Recognition of a TetR family regulator by a nanobody

A tyrosine on one helix, able to offer both an aromatic face and a hydrogen bond, marks the site on this target, a TetR family transcriptional regulator from Pseudomonadota. The binder is a nanobody of 126 residues, numbered sequentially rather than by an antibody scheme.

Target sequence: MNPTTLPPAPHKVRGRGRPPKDISEQQDIRHQLIQAGIIALTEKGFGASGLDDILRGAGVAKGSFYHYFENKEDFGIAVIRGYACYFDAKLARWLDDDTYPPVQRLRHFVEDAKTGIIRFDYTRGCLIGNLGQELAILPTSFHQELRAVLAGWECRVATCLTAAFDTPSPACGHICQRWAEFFWIGWEGAILRAHLERSVRPMSLFSEIFLEMVEAGCDLKG

Starting nanobody: EVQLVESGGGLVQPGGSLRLSCAASGRISGLLFAAWYRQAPGKGRELVAGIFADGYTDYADSVKGRFTISRDNAKNTLYLQMNSLRPEDTAVYYCAAKVPDDDFTFFFDFGNMDYWGQGTLVTVSS

This is the structural model for those sequences.
């Protein structure tokens, strides 16, 4: 339990670690399903992930599933959005940390990602990138959702890189947008290679080259 | 890393309204989940309302329709608008936050919130 400014959590007195029933049980089920879906799609992909297997892993009855979701497609959209919500918060935590220079914020994000892939023994990549590799078998509704998620991530990186310039200009915005698009193109490929090689080497290689390019570009703009 | 400071508590008559604010020292936009909890005298701490990073909200049944959780990322502040207050709403109200982690840990468990405020007292009585 994290040290806090609050008194120690007294909650072991009532039902050992259980959340309040009236909101937490309902919220737990929907988010349990979304979390189980994120894990399944991240590790196996959409085609290999059966609904019954996800339900079994989450400990949720099929009837309860249909209380929250109409079908597997509706659930898949919710999973994509849940992952995007999670990952957008993670990006913001690193890229909005203005106690560090902007390029260093992106470096910190890269290092955290390398730690994470090692921690999970190279079994987890980027959900959005994985689904992007499955487009031929995905419902058409997923295509727009995946594009929107990537566009949002590009915007966060572009915004961070724009902050590295002392005098913002339209040209600065355009080059940072191109750098951000290139970052995600290369980063997704680096993650794929890291899984295949079971090594962070591709992630290090791409990120070092990318950051050197950005730093050189910032020095030459004037 | 994140410090949370609540304000806006006080004494109010039944049927009245209060707006609680929770100022964050870290960026609230990087939080996976932010919420208001309350603890009435002699009772355990309970979740009142929560808001996820994507704007999805949920409420305890006892407050649904009367309370509204919101956040303002530009002001780095979480709010709880409390209307039609009842004596049973009397409690210390706490702001809490969860940051994302790599294992996609589900954080509706009391033990899963990463940061807590000091609390602000709301008393509803005539």
């Amino acid at each position: 339990m994290n040290p806090t400014t609050l008194p120690p959590a007294p909650h072991k007195v009532r039902g050992r670690g259980r959340p309040p029933k009236d909101i937490s049980e309902q919220q737990d089920i929907r988010h349990q399903l979304i979390q189980a879906g994120i894990i399944a799609l991240t590790e196996k992909g959409f085609g290999a992930s059966g609904l019954d297997d996800i339900l079994r892993g989450a400990g949720v009855a099929k009837g309860s599933f249909y209380h929250y979701f109409e079908n597997k497609e509706d659930f898949g959209i919710a999973v994509i959005r849940g992952y995007a919500c999670y990952f957008d918060a993670k990006l913001a935590r690193w890229l909005d940390d203005d106690t560090y220079p902007p390029v260093q914020r992106l470096r910190h994000f890269v290092e955290d990602a390398k730690t994470g892939i090692i921690r999970f023994d190279y079994t987890r990549g980027c959900l959005i990138g994985n689904l992007g590799q499955e487009l031929a078998i995905l419902p058409t509704s997923f295509h727009q959702e995946l594009r929107a998620v990537l566009a949002g991530w590009e915007c966060r990186v572009a915004t961070c890189l724009t902050a590295a310039f002392d005098t913002p200009s339209p040209a600065c915005g355009h080059i940072c947008q191109r750098w951000a698009e290139f970052f995600w193109i290369g980063w997704e490929g680096a993650i794929l290679r890291a899984h295949l090689e079971r090594s962070v080497r591709p992630m290090s290689l791409f990120s070092e080259i990318f950051l050197e390019m950005v730093e050189a570009g910032c020095d030459l703009k004037g | 890393e994140v410090q949370l400071v609540e304000s806006g508590g006080g004494l109010v008559q039944p049927g009245g309204s209060l707006r609680l604010s929770c100022a964050a020292s870290g960026r609230i936009s990087g939080l996976l989940f932010a919420a208001w909890y309350r603890q009435a005298p002699g009772k355990g701490r309970e979740l009142v309302a929560g808001i996820f990073a994507d704007g999805y909200t949920d409420y305890a049944d006892s407050v649904k329709g009367r309370f509204t959780i919101s956040r303002d990322n530009a002001k780095n502040t979480l709010y709880l608008q409390m209307n039609s207050l009842r004596p049973e709403d009397t409690a210390v109200y706490y702001c809490a936050a969860k940051v994302p982690d790599d294992d996609f840990t589900f954080f509706f468990d009391f033990g899963n919130m990463d940061y807590w405020g000091q609390g602000t007292l709301v008393t509803v009585s005539s």

All structures here are predicted, and every verdict on binding is computed from them rather than measured. The tyrosine is target Y86. Around it gather the binder's L32, from CDR1, and P100, D101 and F104, from CDR3, while CDR2 rests against target H31 and C85. Each step mutates the running best, which at first is the starting nanobody.

The first step is L31F, in CDR1. Computationally, the binder carrying it binds far more favorably than the start. Leucine and phenylalanine alike only graze target A89, so direct contacts do not explain the gain. The binder shifts on the target, perhaps because the larger ring reshapes the loop. L31F is carried forward.

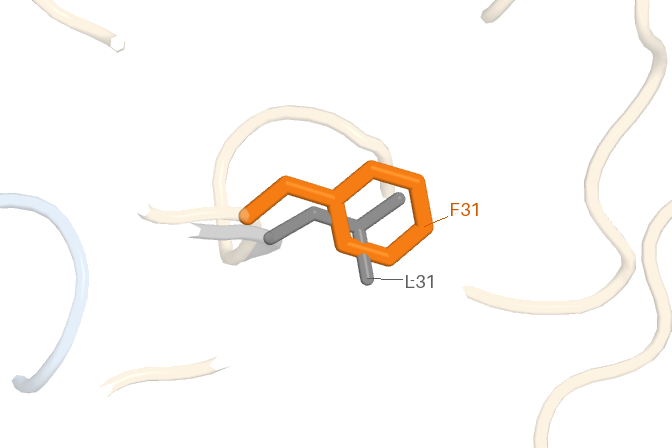
L31F, with the old side chain gray and the new one orange; target residues, blue in the close-ups, are too distant to be drawn here. Each close-up shows one of several predicted models, with close polar atoms joined by dashes; a bond that most other predictions lack is treated as absent in the text.

The binder bearing A53F, in CDR2, is predicted to underperform the running best by a wide margin. The alanine just reaches target C85, and with phenylalanine the complex can no longer be placed reliably. The likely reason is that a ring cannot fit where a methyl group faces the helix. Alanine stays.

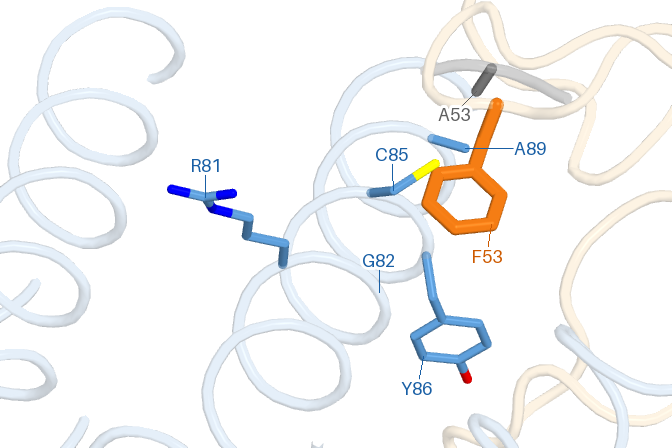
A53F laid onto the earlier pose, beside target R81, G82, C85, Y86 and A89.

As a result of G111E, in CDR3, predicted affinity increases. Both residues only skim target R14, although the pose changes. Glutamate may suit this arginine-rich target loop through its negative charge, or it may restrain a backbone that glycine leaves flexible, but no salt bridge to R14 appears. G111E joins the running best.

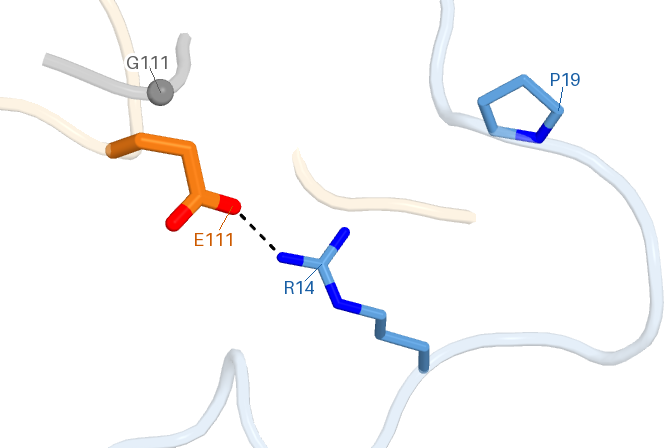
G111E with target R14 and P19.

After S29G, in CDR1, the binder is expected to bind more loosely. The serine forms a hydrogen bond with target D96, whereas glycine has no hydroxyl and merely brushes A92 and R93. As the binder moves, its F106 also trades target C85 for I38. The missing hydrogen bond is the simplest explanation, and serine is retained.

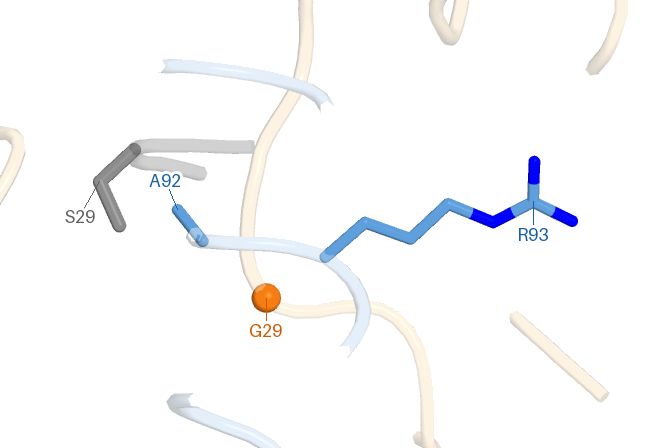
S29G near target A92 and R93, with the old binder laid onto the new pose.

Per the model, F104L, in CDR3, probably impairs recognition of the target. Phenylalanine nestles among target I38, I39, Y86 and R124, while leucine keeps only I39 and Y86, which suggests that it underfills the pocket. In the altered pose, binder F107 gains a backbone hydrogen bond to target Q35 as D103 loses one. Binder D102 also gives up its salt bridge to target R119 and approaches the like charge of D112. F104 stays.

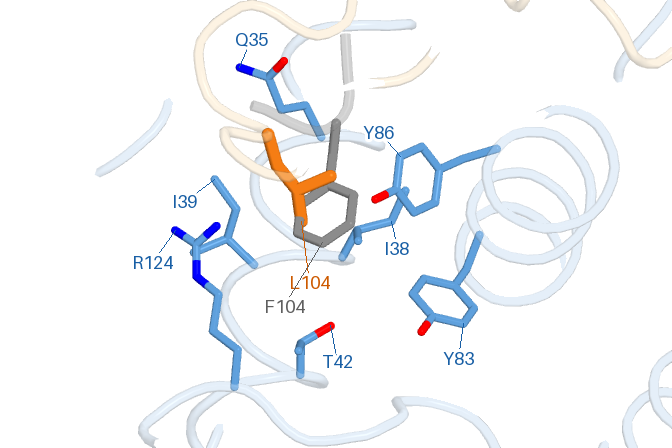
F104L among target Q35, I38, I39, T42, Y83, Y86 and R124.

With D103Y/F107Y, both in CDR3, the modelled binder may well bind the target just as before. Y103 keeps the backbone hydrogen bond to target Q35, lies against R119 and F120, and forms a hydrogen bond with R119. Y107 preserves the phenylalanine's contacts with target D28 and Q32 and adds Q35. The extra contacts bring no evident net benefit, and the pair is set aside.

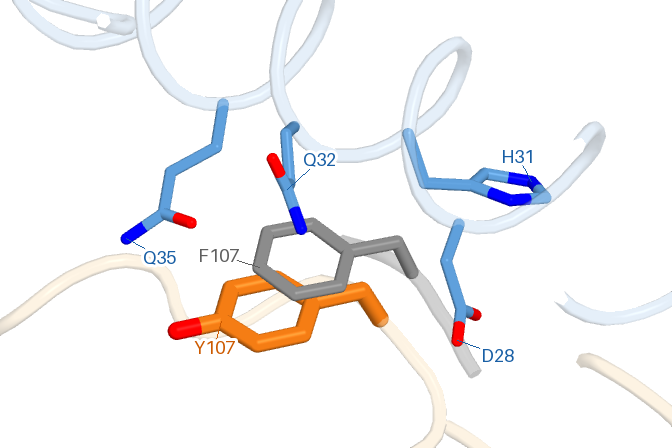
F107Y with target D28, H31, Q32 and Q35.

Computationally, the binder carrying S29M binds far less favorably than the running best. The hydrogen bond to target D96 disappears again, and methionine makes only glancing contact with A89, A92 and R93. Since both a smaller and a larger residue fare worse, the serine hydroxyl probably matters, and methionine's bulk may add a further cost. S29 remains.

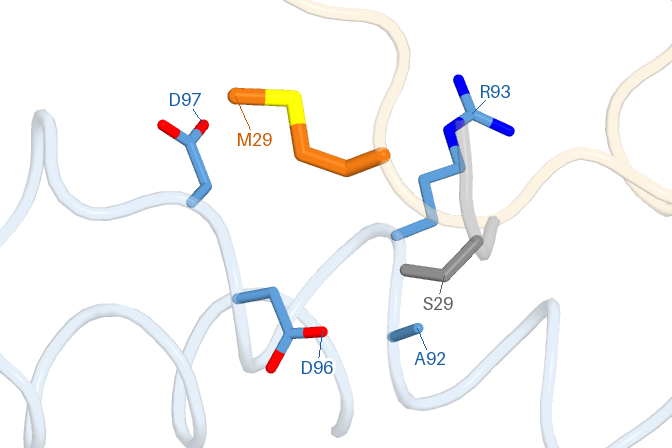
S29M near target A92, R93, D96 and D97, with the old binder laid onto the new pose.

The binder bearing Y59T, in CDR2, performs like the running best in the prediction. Neither side chain has a lasting contact with the target, which may be why the ring is dispensable. The pose moves and binder Y56 leaves target H31, at no apparent cost. The mutation is not kept.

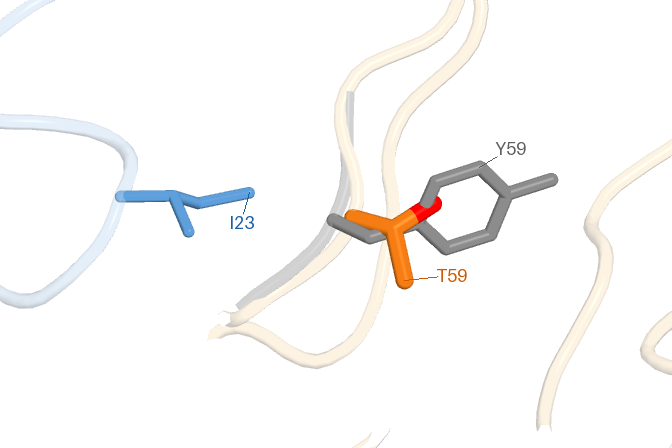
Y59T with target I23.

As a result of A34M/Y56D, computed affinity increases. Position 34, in CDR1, makes no consistent target contact with either residue. In CDR2, Y56 forms a hydrogen bond with target Q27 and leans on H31, whereas aspartate scarcely reaches H31. Elsewhere, binder R27 gains a salt bridge to target D98, binder F106 moves from C85 to I38, and binder F107 leaves D28. Methionine might support the loops from within, or the smaller aspartate might let them settle, but neither mutation can be credited alone. Both are carried forward.

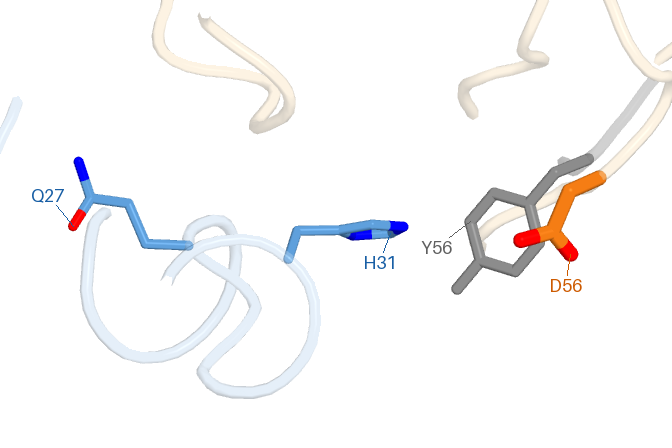
Y56D with target Q27 and H31.

After R27Y/F106S, the binder likely binds as before, according to the model. In CDR1, tyrosine gives up the arginine's salt bridge to target D98, but lies along R93, D96 and D97 and forms a hydrogen bond with the R93 backbone. In CDR3, serine abandons the phenylalanine's packing against target I38, G82 and Y86 and only brushes Q35.

Polar contacts rearrange as well. Binder D58 gains hydrogen bonds to target Q27 and H31, binder D101 takes over the R119 salt bridge from D102, and the backbone hydrogen bonds to target Y86 and Q35 are lost. Gains and losses may cancel, and the running best is unchanged.

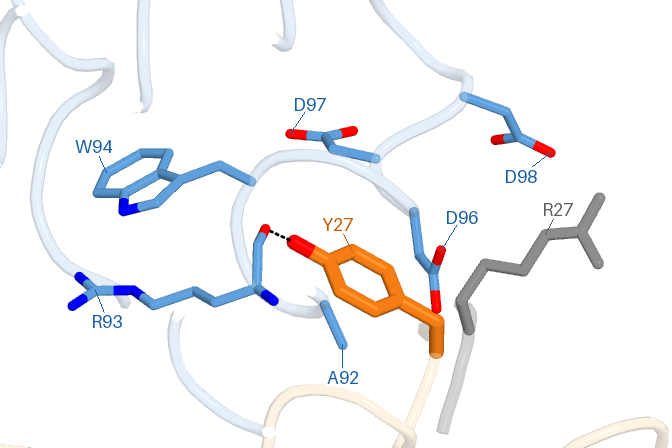
R27Y with target A92, R93, W94, D96, D97 and D98.

Per the model, D54N/F110P probably leaves recognition of the target intact. In CDR2, asparagine rests on target C85 as aspartate does, so the charge seems unnecessary. In CDR3, proline loses the phenylalanine's contact with target P19. New contacts may compensate: binder D61 meets target I23, binder F104 reaches Y83, and binder F106 makes a backbone hydrogen bond to H31. Neither mutation is adopted.

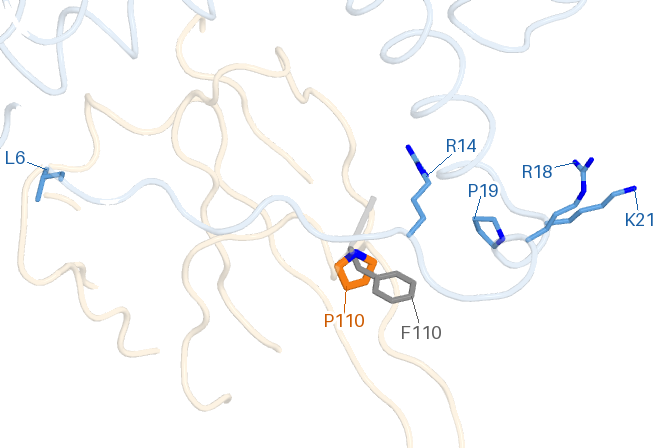
F110P, from the D54N/F110P pair, with target L6, R14, R18, P19 and K21.

With F110P alone, the predicted complex may well hold just as before. Once more the contact with target P19 goes, and binder F106 gains its backbone hydrogen bond to target H31. The ring at 110 thus appears replaceable without help from D54N. As the change offers no advantage, F110 stays.

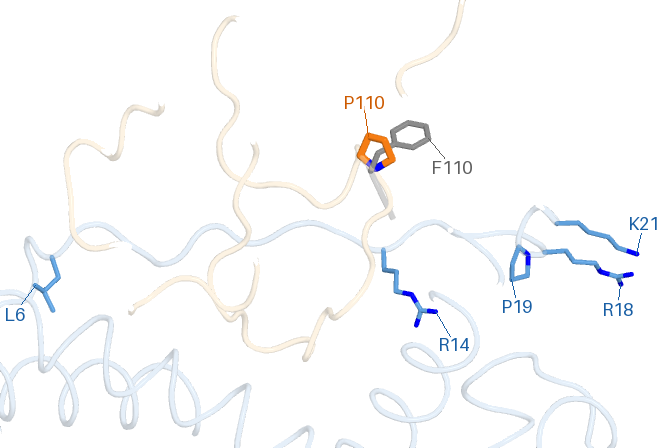
F110P alone, with target L6, R14, R18, P19 and K21.

Computationally, the binder carrying F104Y/E111S, both in CDR3, compares unfavorably with the running best. Tyrosine keeps target I38, I39 and R124 but exchanges Y86 for T42. Serine grazes only target G17, where glutamate skims the stretch from R14 to G17. Binder D102 gains a salt bridge to target K90, yet nears the negative D112 and loses its backbone hydrogen bond to R124. Binder D103 trades its bond to target Q35 for contact with F120, and binder F106 leaves I38. The added hydroxyl may displace the loop, the lost charge may matter, or both. The pair is dropped.

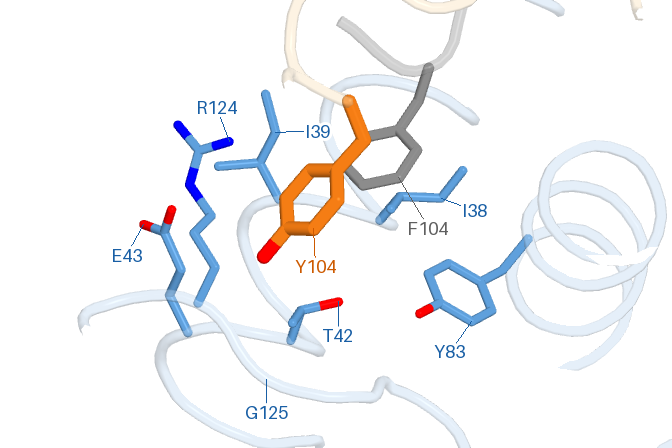
F104Y among target I38, I39, T42, E43, Y83, R124 and G125.

The binder bearing D54S is predicted to perform like the running best. Serine sits against target C85, as aspartate and asparagine do, so this CDR2 position seems to accept various small polar residues. Binder F52 and F106 also come to touch C85, the latter leaving target I38 and Y86, and binder F107 reaches Q35. D54 is retained.

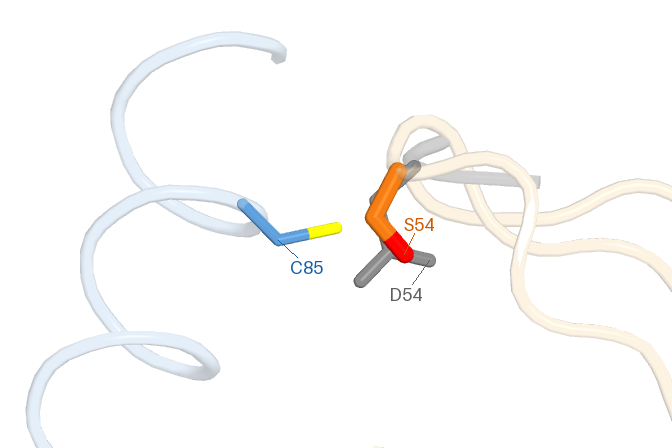
D54S with target C85.

The best design overall carries L31F/A34M/Y56D/G111E. It is predicted to bind far better than the start, and its interface is modelled with confidence.

Final nanobody: EVQLVESGGGLVQPGGSLRLSCAASGRISGFLFMAWYRQAPGKGRELVAGIFADGDTDYADSVKGRFTISRDNAKNTLYLQMNSLRPEDTAVYYCAAKVPDDDFTFFFDFENMDYWGQGTLVTVSS

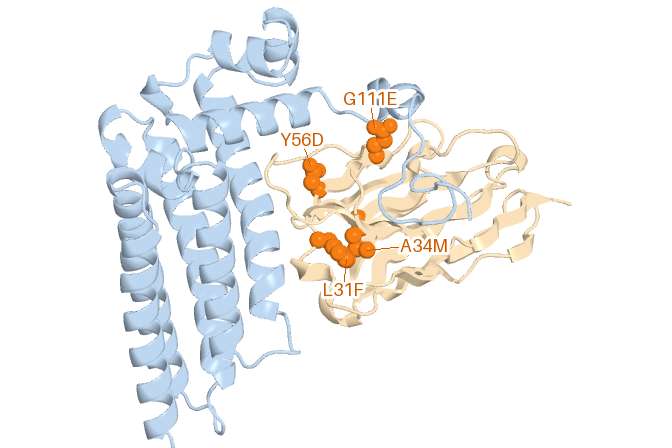
The final complex, with the target pale blue, the binder pale orange and the side chains of L31F/A34M/Y56D/G111E as orange spheres.

The predictions favor a binder that surrounds target Y86 with nonpolar side chains, here L32, P100, F104 and F106, with phenylalanine at 104 filling the pocket beside target I38, I39 and R124. Binder residues 101 to 103 add backbone hydrogen bonds and a salt bridge to target R119. CDR1 does best with serine at 29, bonded to target D96, and CDR2 with the small alanine at 53. Phenylalanine at 31, glutamate at 111 and the M34/D56 pair are also favored, despite little direct contact.

Binder positions 54, 59 and 110 tolerate the substitutions tried, as do 103 with 107 and 27 with 106 when changed in pairs. The changes to avoid, by these predictions, are a bulky residue at 53, loss of the hydroxyl at 29, leucine at 104, and tyrosine at 104 combined with serine at 111.